# Fitting a minibinder to a phage tail assembly chaperone

The site on this target, the phage tail assembly chaperone protein (E, or 41 or 14) from Moraxella cuniculi DSM 21768, posed a problem of mixed chemistry. Greasy helical surfaces lay beside acidic side chains and loops with exposed backbone, so a binder had to cover hydrocarbon without stranding polar groups.

Target sequence: MSKFTRDTLLKAIAKPAKPKQVTVGDQSFYIRKISVKEQSELAKLNDGKDADVFQGVANLALVGLSDEDGNQLLTTDDLDAVLQMPVEMLFGLADQINHFNGFNKTVETAEKN

Starting minibinder, 63 residues: SEKFFKQALEAFKITIKIRGVEEGPESFMGFLSTNFPAFRDPKINRKLKKRLMKEYRKELAEQ

A model of the two together, with the target as the first chain:
Amino acid sequence: MSKFTRDTLLKAIAKPAKPKQVTVGDQSFYIRKISVKEQSELAKLNDGKDADVFQGVANLALVGLSDEDGNQLLTTDDLDAVLQMPVEMLFGLADQINHFNGFNKTVETAEKN
Amino acid sequence: SEKFFKQALEAFKITIKIRGVEEGPESFMGFLSTNFPAFRDPKINRKLKKRLMKEYRKELAEQ
Repeated sequence: MSKFTRDTLLKAIAKPAKPKQVTVGDQSFYIRKISVKEQSELAKLNDGKDADVFQGVANLALVGLSDEDGNQLLTTDDLDAVLQMPVEMLFGLADQINHFNGFNKTVETAEKN
Repeated sequence: SEKFFKQALEAFKITIKIRGVEEGPESFMGFLSTNFPAFRDPKINRKLKKRLMKEYRKELAEQ
């Protein structure tokens, strides 16, 4: 085990999380964990008067799709292509990304421990 | 804001088609409030939850 130092900690937290392989319809994808910074940027894109739920779902897919190594696969230049996916495929993919990242969970505020 | 409600309701209907009725609207509400700051407003959140629950009960009755 390495010494627990600032440098070894920063190296450890910089490693990409392992991606997950999922199947939606007949298609296989890799999905990734989204960083705090990436989630914050997604929320900013979905904020305001012009926010669109379907476009927000597509933006989630752009950020959450991964190569085999956990790196983001698509960029914003690919948004139109993502928006042309069959609706069930896009929403199924977003649902998988949502669950993998824990966005589907609520914190029970009244629950004690 | 009515545009958001219509879109959210349609998105929930698509989600039910994909996943079935095994989970209620709370999972979807969590997704919306995480990713769309407008749905964090308690007034909007309560209205949407009511409408999603109505749609969910309708789908359960059709099972």

All structures were modelled, and computation rather than experiment decided whether a change strengthened, weakened or maintained binding. Each candidate was built on, and compared with, the best design so far, called the working design. Residues belong to the binder unless marked as the target's.

## Helix 2 and the following loop

The first candidate was G30->R/F36->S. G30 grazed target F103 and T106, while F36 rested against target N46, V53 and G56. It ranked far worse, and no reliable binding arrangement emerged. Crowding by arginine or loss of the ring could have been responsible.

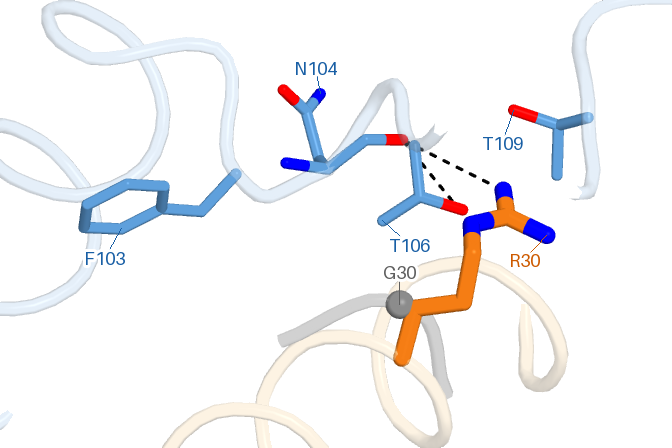
G30->R near target F103, N104 and T106, with the old side chain gray, the new one orange and target residues blue. Throughout, dashed lines are the polar contacts of just the one model drawn; the discussion ignores those that don't recur across predictions.

In N35->Q/A38->K, N35 had hydrogen-bonded through its backbone to target N46, and A38 had no lasting contact. The pair ranked better and became the working design. Q35 kept the backbone bond and added a hydrogen bond to target Q39, while K38 only brushed target G48 and K49. Glutamine's extra reach was a plausible cause, though it was not tested alone.

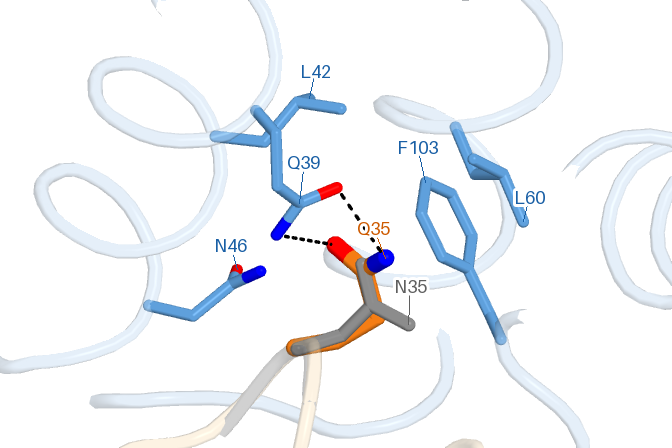
N35->Q among target Q39, L42 and N46.

## Helices 1 and 2 and the adjoining loops

F4->L/T34->N changed a ring lying on target A51 and V53, and a threonine that touched target F103 and bonded through its backbone to target Q39. This better predicted binder was carried forward. L4 added contact with target D52, and N34 gained hydrogen bonds to the backbone of target F103 and K105. An amide suits exposed backbone, but either replacement may have helped.

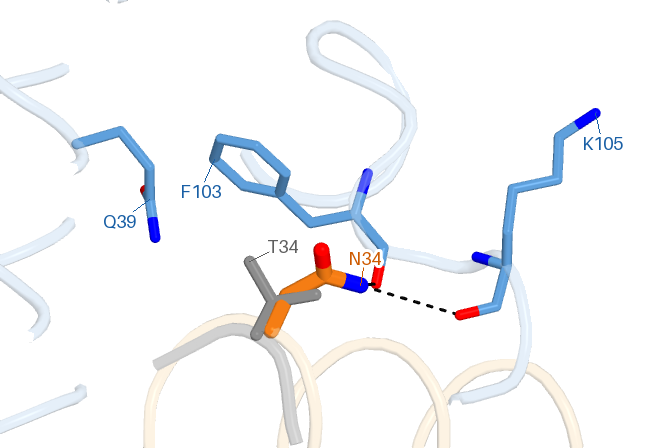
T34->N with target Q39, F103 and K105.

Next came Q7->K/F36->Y. Q7 lay against target D52, V53 and F54, hydrogen-bonding to D52 and the V53 backbone; F36 covered target N46, D52 and V53. The candidate ranked far lower. Y36 found a bond to the target D52 backbone, but K7 lost both of glutamine's bonds. A positive charge near an acid apparently could not stand in for a well-placed amide, although tyrosine may also have fitted badly.

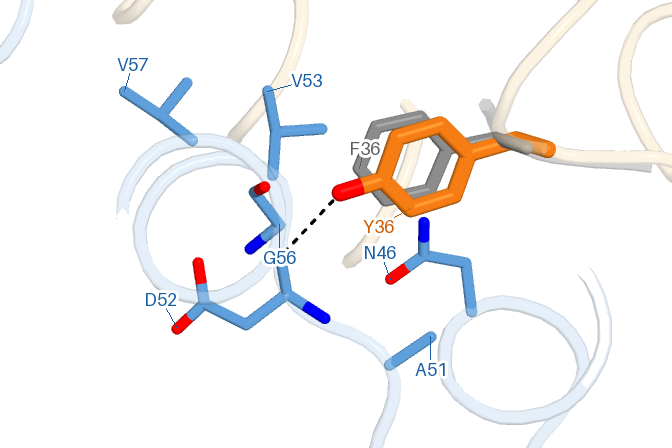
F36->Y beside target N46, A51, D52 and V53.

L4->I/F31->H altered the leucine on target A51, D52 and V53, and a ring packed against target V57, L60 and N98. It ranked worse. I4 reached only target A51. H31 kept its backbone bond to target F103 but traded target V57 and L60 for more polar company, probably leaving that greasy patch poorly covered.

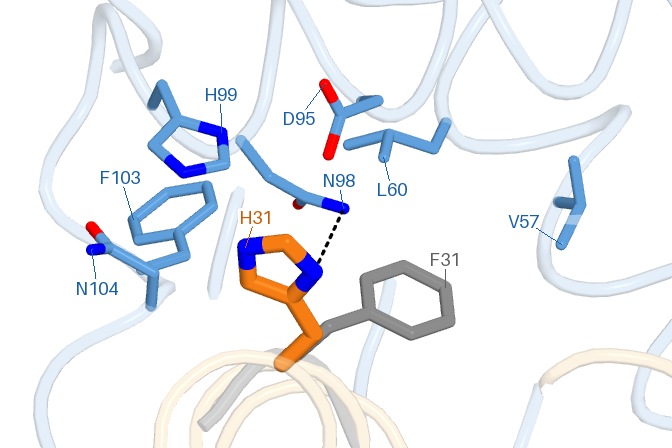
F31->H with target V57, L60, N98, H99 and F103.

Before I14->L/E23->T, I14 sat on target F54, V87 and F91, and E23 hydrogen-bonded to target H99. The result was a poorer predicted binder. L14 kept the same partners, whereas T23 lost the bond and I18 slipped off target G92. The missing bond or leucine's different shape may have mattered.

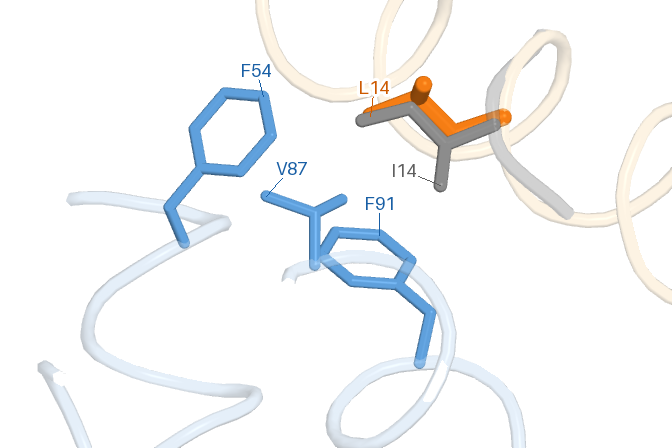
I14->L against target F54, V87 and F91.

L4->F/R40->M restored the original ring in place of the leucine on target A51, D52 and V53, and removed an arginine that skimmed target E111. It ranked far worse. F4 touched only target V53, and M40 had no steady partner. This fitted a preference for leucine at position 4, though the lost charge could also have counted.

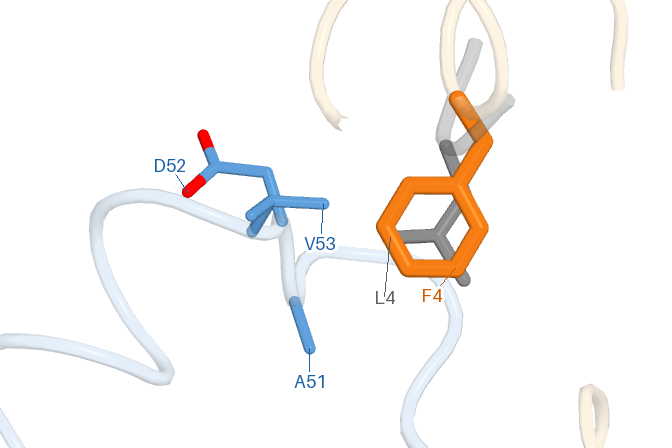
L4->F beside target A51, D52 and V53.

## The surface around target N46 and V53

F36->D, made alone, replaced the ring covering target N46, D52 and V53. The ranking fell steeply. D36 touched only target N46, and L4 lost its contacts too. This isolated the importance of position 36: a short acid probably covered target V53 poorly and was unwelcome near target D52.

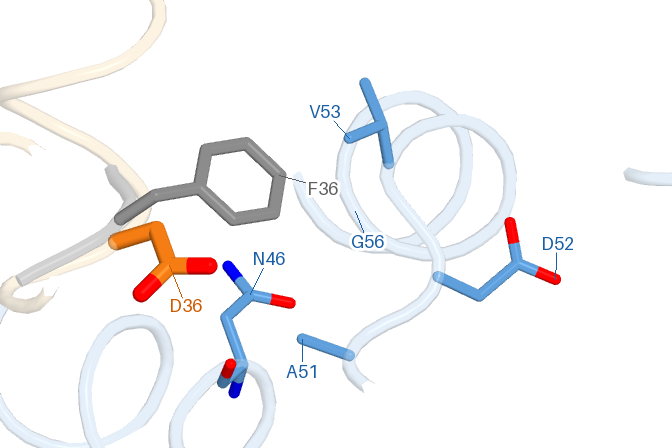
F36->D near target N46, D52 and V53.

Q7->H/F39->I exchanged the glutamine bonded to target D52 and V53, along with a phenylalanine that made no steady target contact. This candidate ranked lower. H7 retained the bond to target D52 but lost the one to the target V53 backbone, as lysine had, suggesting that this bond was valuable. I39 stayed off the target.

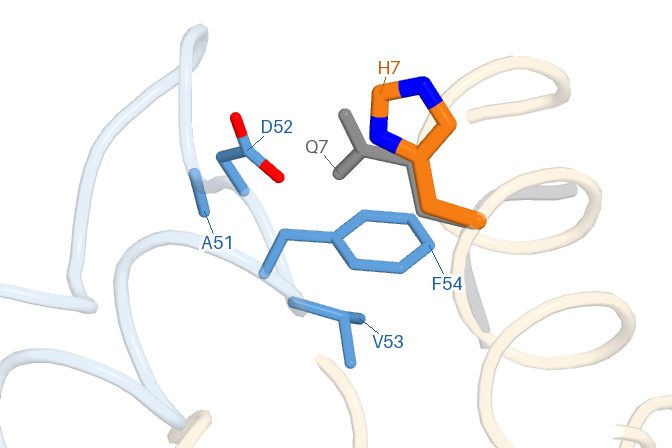
Q7->H with target D52, V53 and F54.

F36->R/K49->N again changed the ring on target N46, D52 and V53, this time with a helix 3 lysine that had no partner. It was a much poorer predicted binder. R36 bonded to the backbone of target N46 and D52 but left target V53, and N49 made no lasting contact. As with tyrosine, new hydrogen bonds did not seem to repay the loss of phenylalanine's fit.

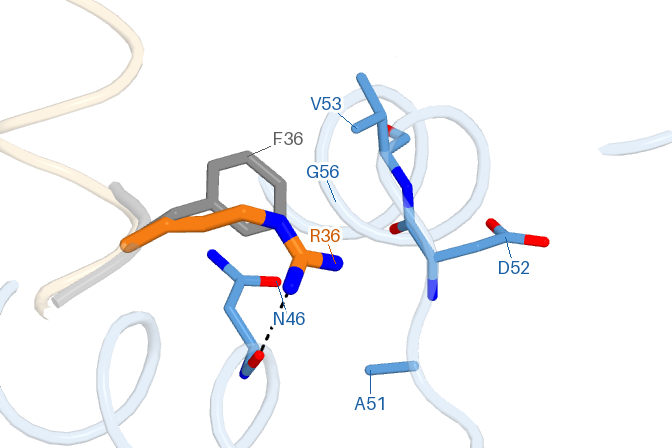
F36->R among target N46, D52 and V53.

## The target's later helix and tail

In I18->L/L32->Y, I18 had rested on target E88, F91 and G92, while L32 just reached target V53. The pair ranked far worse. L18 lost target G92 and Y32 had no steady contact. Packing also weakened at I14, F31 and F36, so a change of shape may have unsettled the wider interface.

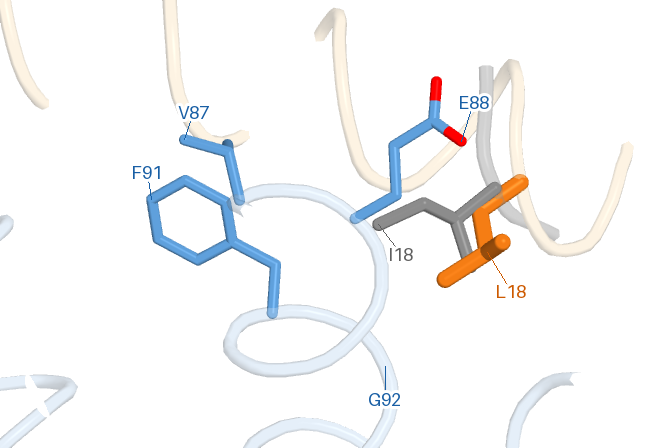
I18->L beside target E88, F91 and G92.

G30->S/Q35->V replaced a glycine skirting target F103 to T106 and the glutamine bonded to target Q39. It ranked worse. S30 bonded to the backbone of target F103 and K105, and V35 packed against target L42 and F103. However, positions 34 and 35 both lost their bonds to target Q39, and N34 lost its bond to target K105. Disrupting that network seemingly outweighed the gains.

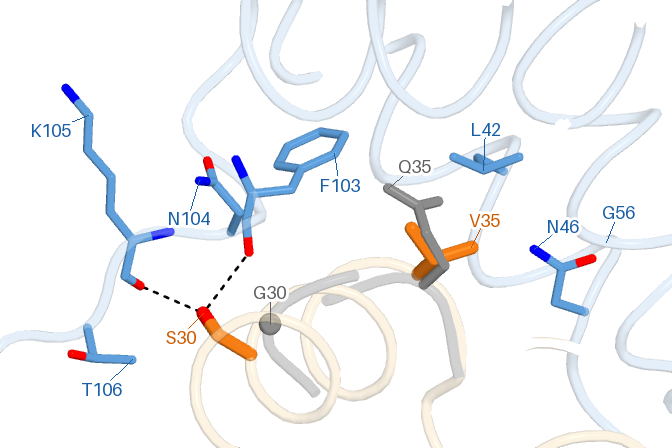
Q35->V and G30->S with target L42, N46, F103 and K105.

N45->L changed a single helix 3 residue that had only glancing contact with target E108. It ranked higher and became the working design. L45 settled against target T106, while A11 gained contact with target F54 and L32 with target V53. Leucine probably covered the threonine's methyl group, and it also favors a helix more than asparagine does.

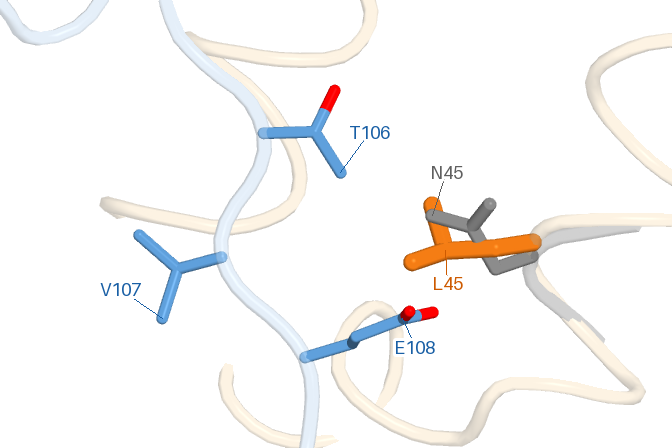
N45->L next to target T106, V107 and E108.

## The rim and center of the interface

P37->M/R40->I involved a proline on target A43 and D47 and an arginine grazing target A43 and T109. The ranking was about the same, so the working design stayed. M37 kept proline's partners and I40 had none, suggesting some tolerance along this edge.

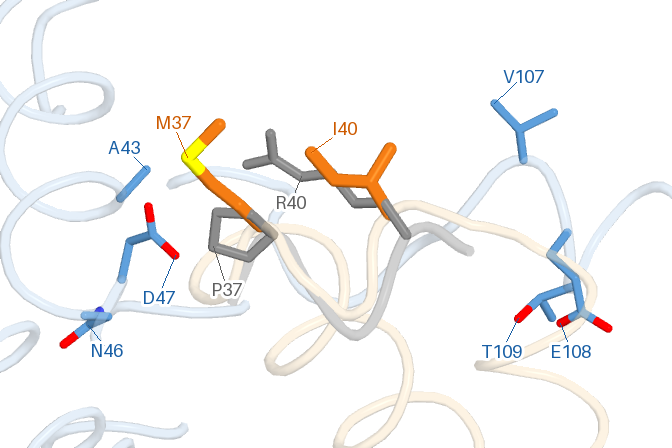
P37->M and R40->I near target A43, D47 and T109.

With E26->Q/F31->M, the old residues were a glutamate brushing target N104 and T106 and the ring on target V57, L60 and N98. A poorer predicted binder resulted. Q26 remained peripheral, M31 lost target V57 and L60, and L4 lost its contacts. Methionine is greasy, so the likely shortfall was the ring's breadth and rigidity.

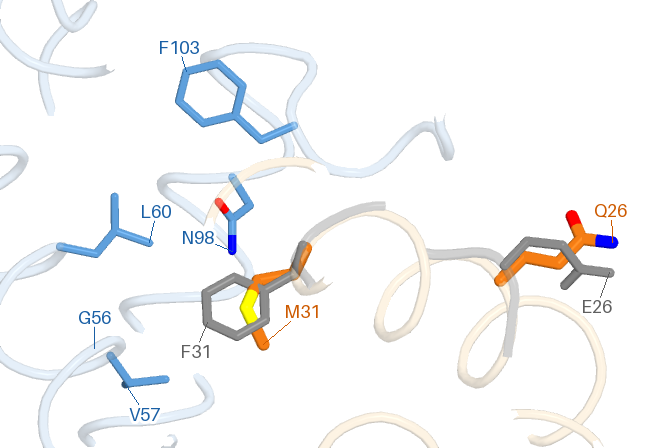
F31->M and E26->Q with target V57, L60, N98 and F103.

T15->I/K38->R changed a threonine that just met target F91 and a lysine with no steady partner. It ranked roughly level and was not kept. I15 packed against target F91, while R38 remained free. The added contact brought no evident predicted benefit, perhaps because A11, I14 and I18 already covered that ring.

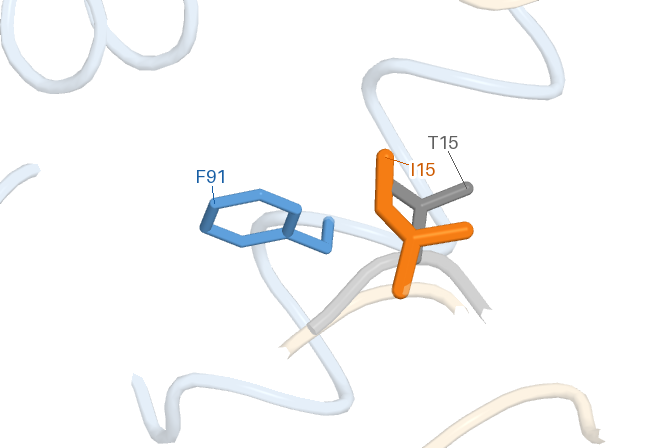
T15->I against target F91.

F36->S/P42->H replaced the ring on target N46, D52 and V53 and a proline lying against target E111. The candidate ranked lower. S36 merely grazed target N46, L4 again lost its contacts, and H42 bonded to the target V107 backbone. Serine was presumably too small. The fall was milder than when serine accompanied G30->R, but both the background and the partner replacement differed.

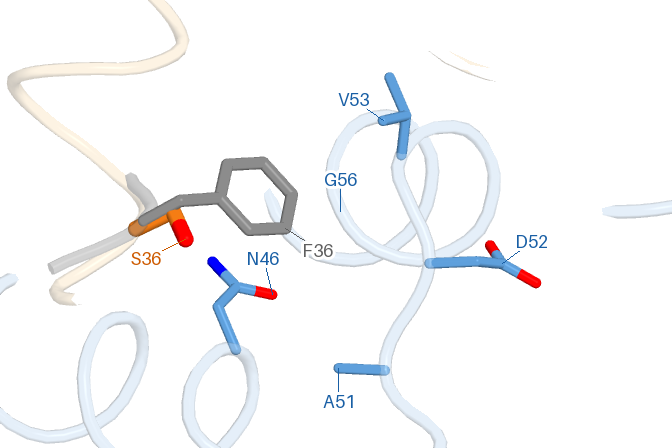
F36->S near target N46, D52 and V53.

F31->R/S33->G removed the ring on target V57, L60 and N98, together with a serine that touched target V107 and bonded to its backbone. It ranked far worse. R31 contacted target N98 and N104, abandoning both the greasy patch and the backbone bond to target F103. G33 lost hold of the target and may have loosened helix 2, so both replacements plausibly contributed.

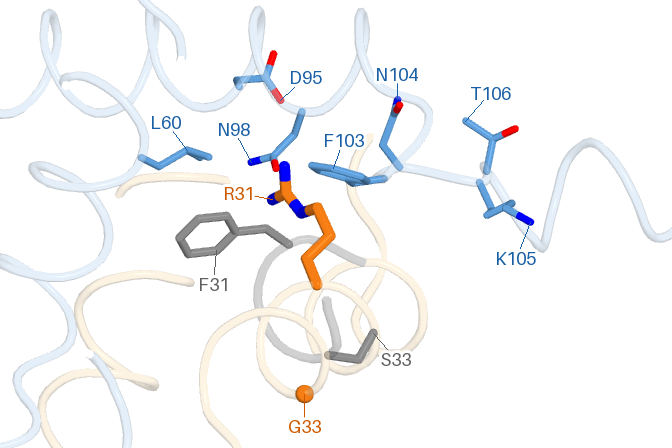
F31->R and S33->G with target L60, N98, F103 and N104.

## The assembled interface

The best design carried F4->L/T34->N/N35->Q/A38->K/N45->L. It ranked far better than the start, and its interface was modelled with confidence.

Final sequence: SEKLFKQALEAFKITIKIRGVEEGPESFMGFLSNQFPKFRDPKILRKLKKRLMKEYRKELAEQ

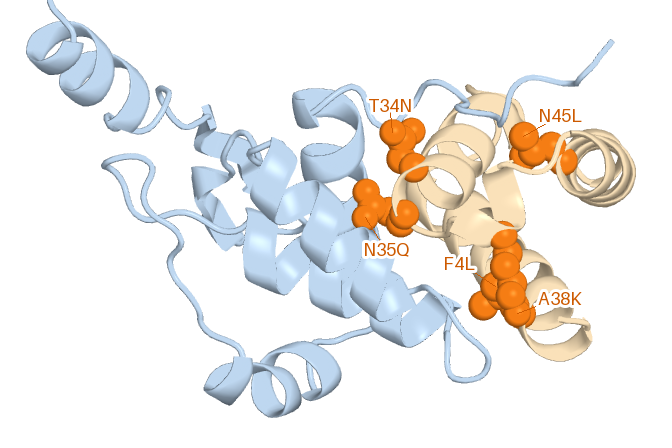
The final complex, with the target pale blue, the binder pale orange and side chains that differ from the start as orange spheres.

The predictions favored phenylalanine at position 36, over target N46 and V53, and at position 31, over target V57 and L60. Around these rings they favored leucine at 4, isoleucines at 14 and 18 against target F91, and leucine at 45 against target T106. Only the preferences at 36 and 45 were supported by single replacements; the others were inferred from pairs.

Among polar groups, the predictions favored glutamine at 7 for target D52 and the V53 backbone, serine at 33 and asparagine at 34 for the backbone of the target's tail, and glutamine at 35 for target Q39. R19 and R46 formed modelled salt bridges with target D95 and E111 but were never varied, while positions 15, 37 and 38 appeared tolerant. The changes to avoid were shrinking or charging either phenylalanine, making those rings more polar, and breaking the hydrogen-bond networks at positions 7 and 33 to 35 in exchange for new contacts.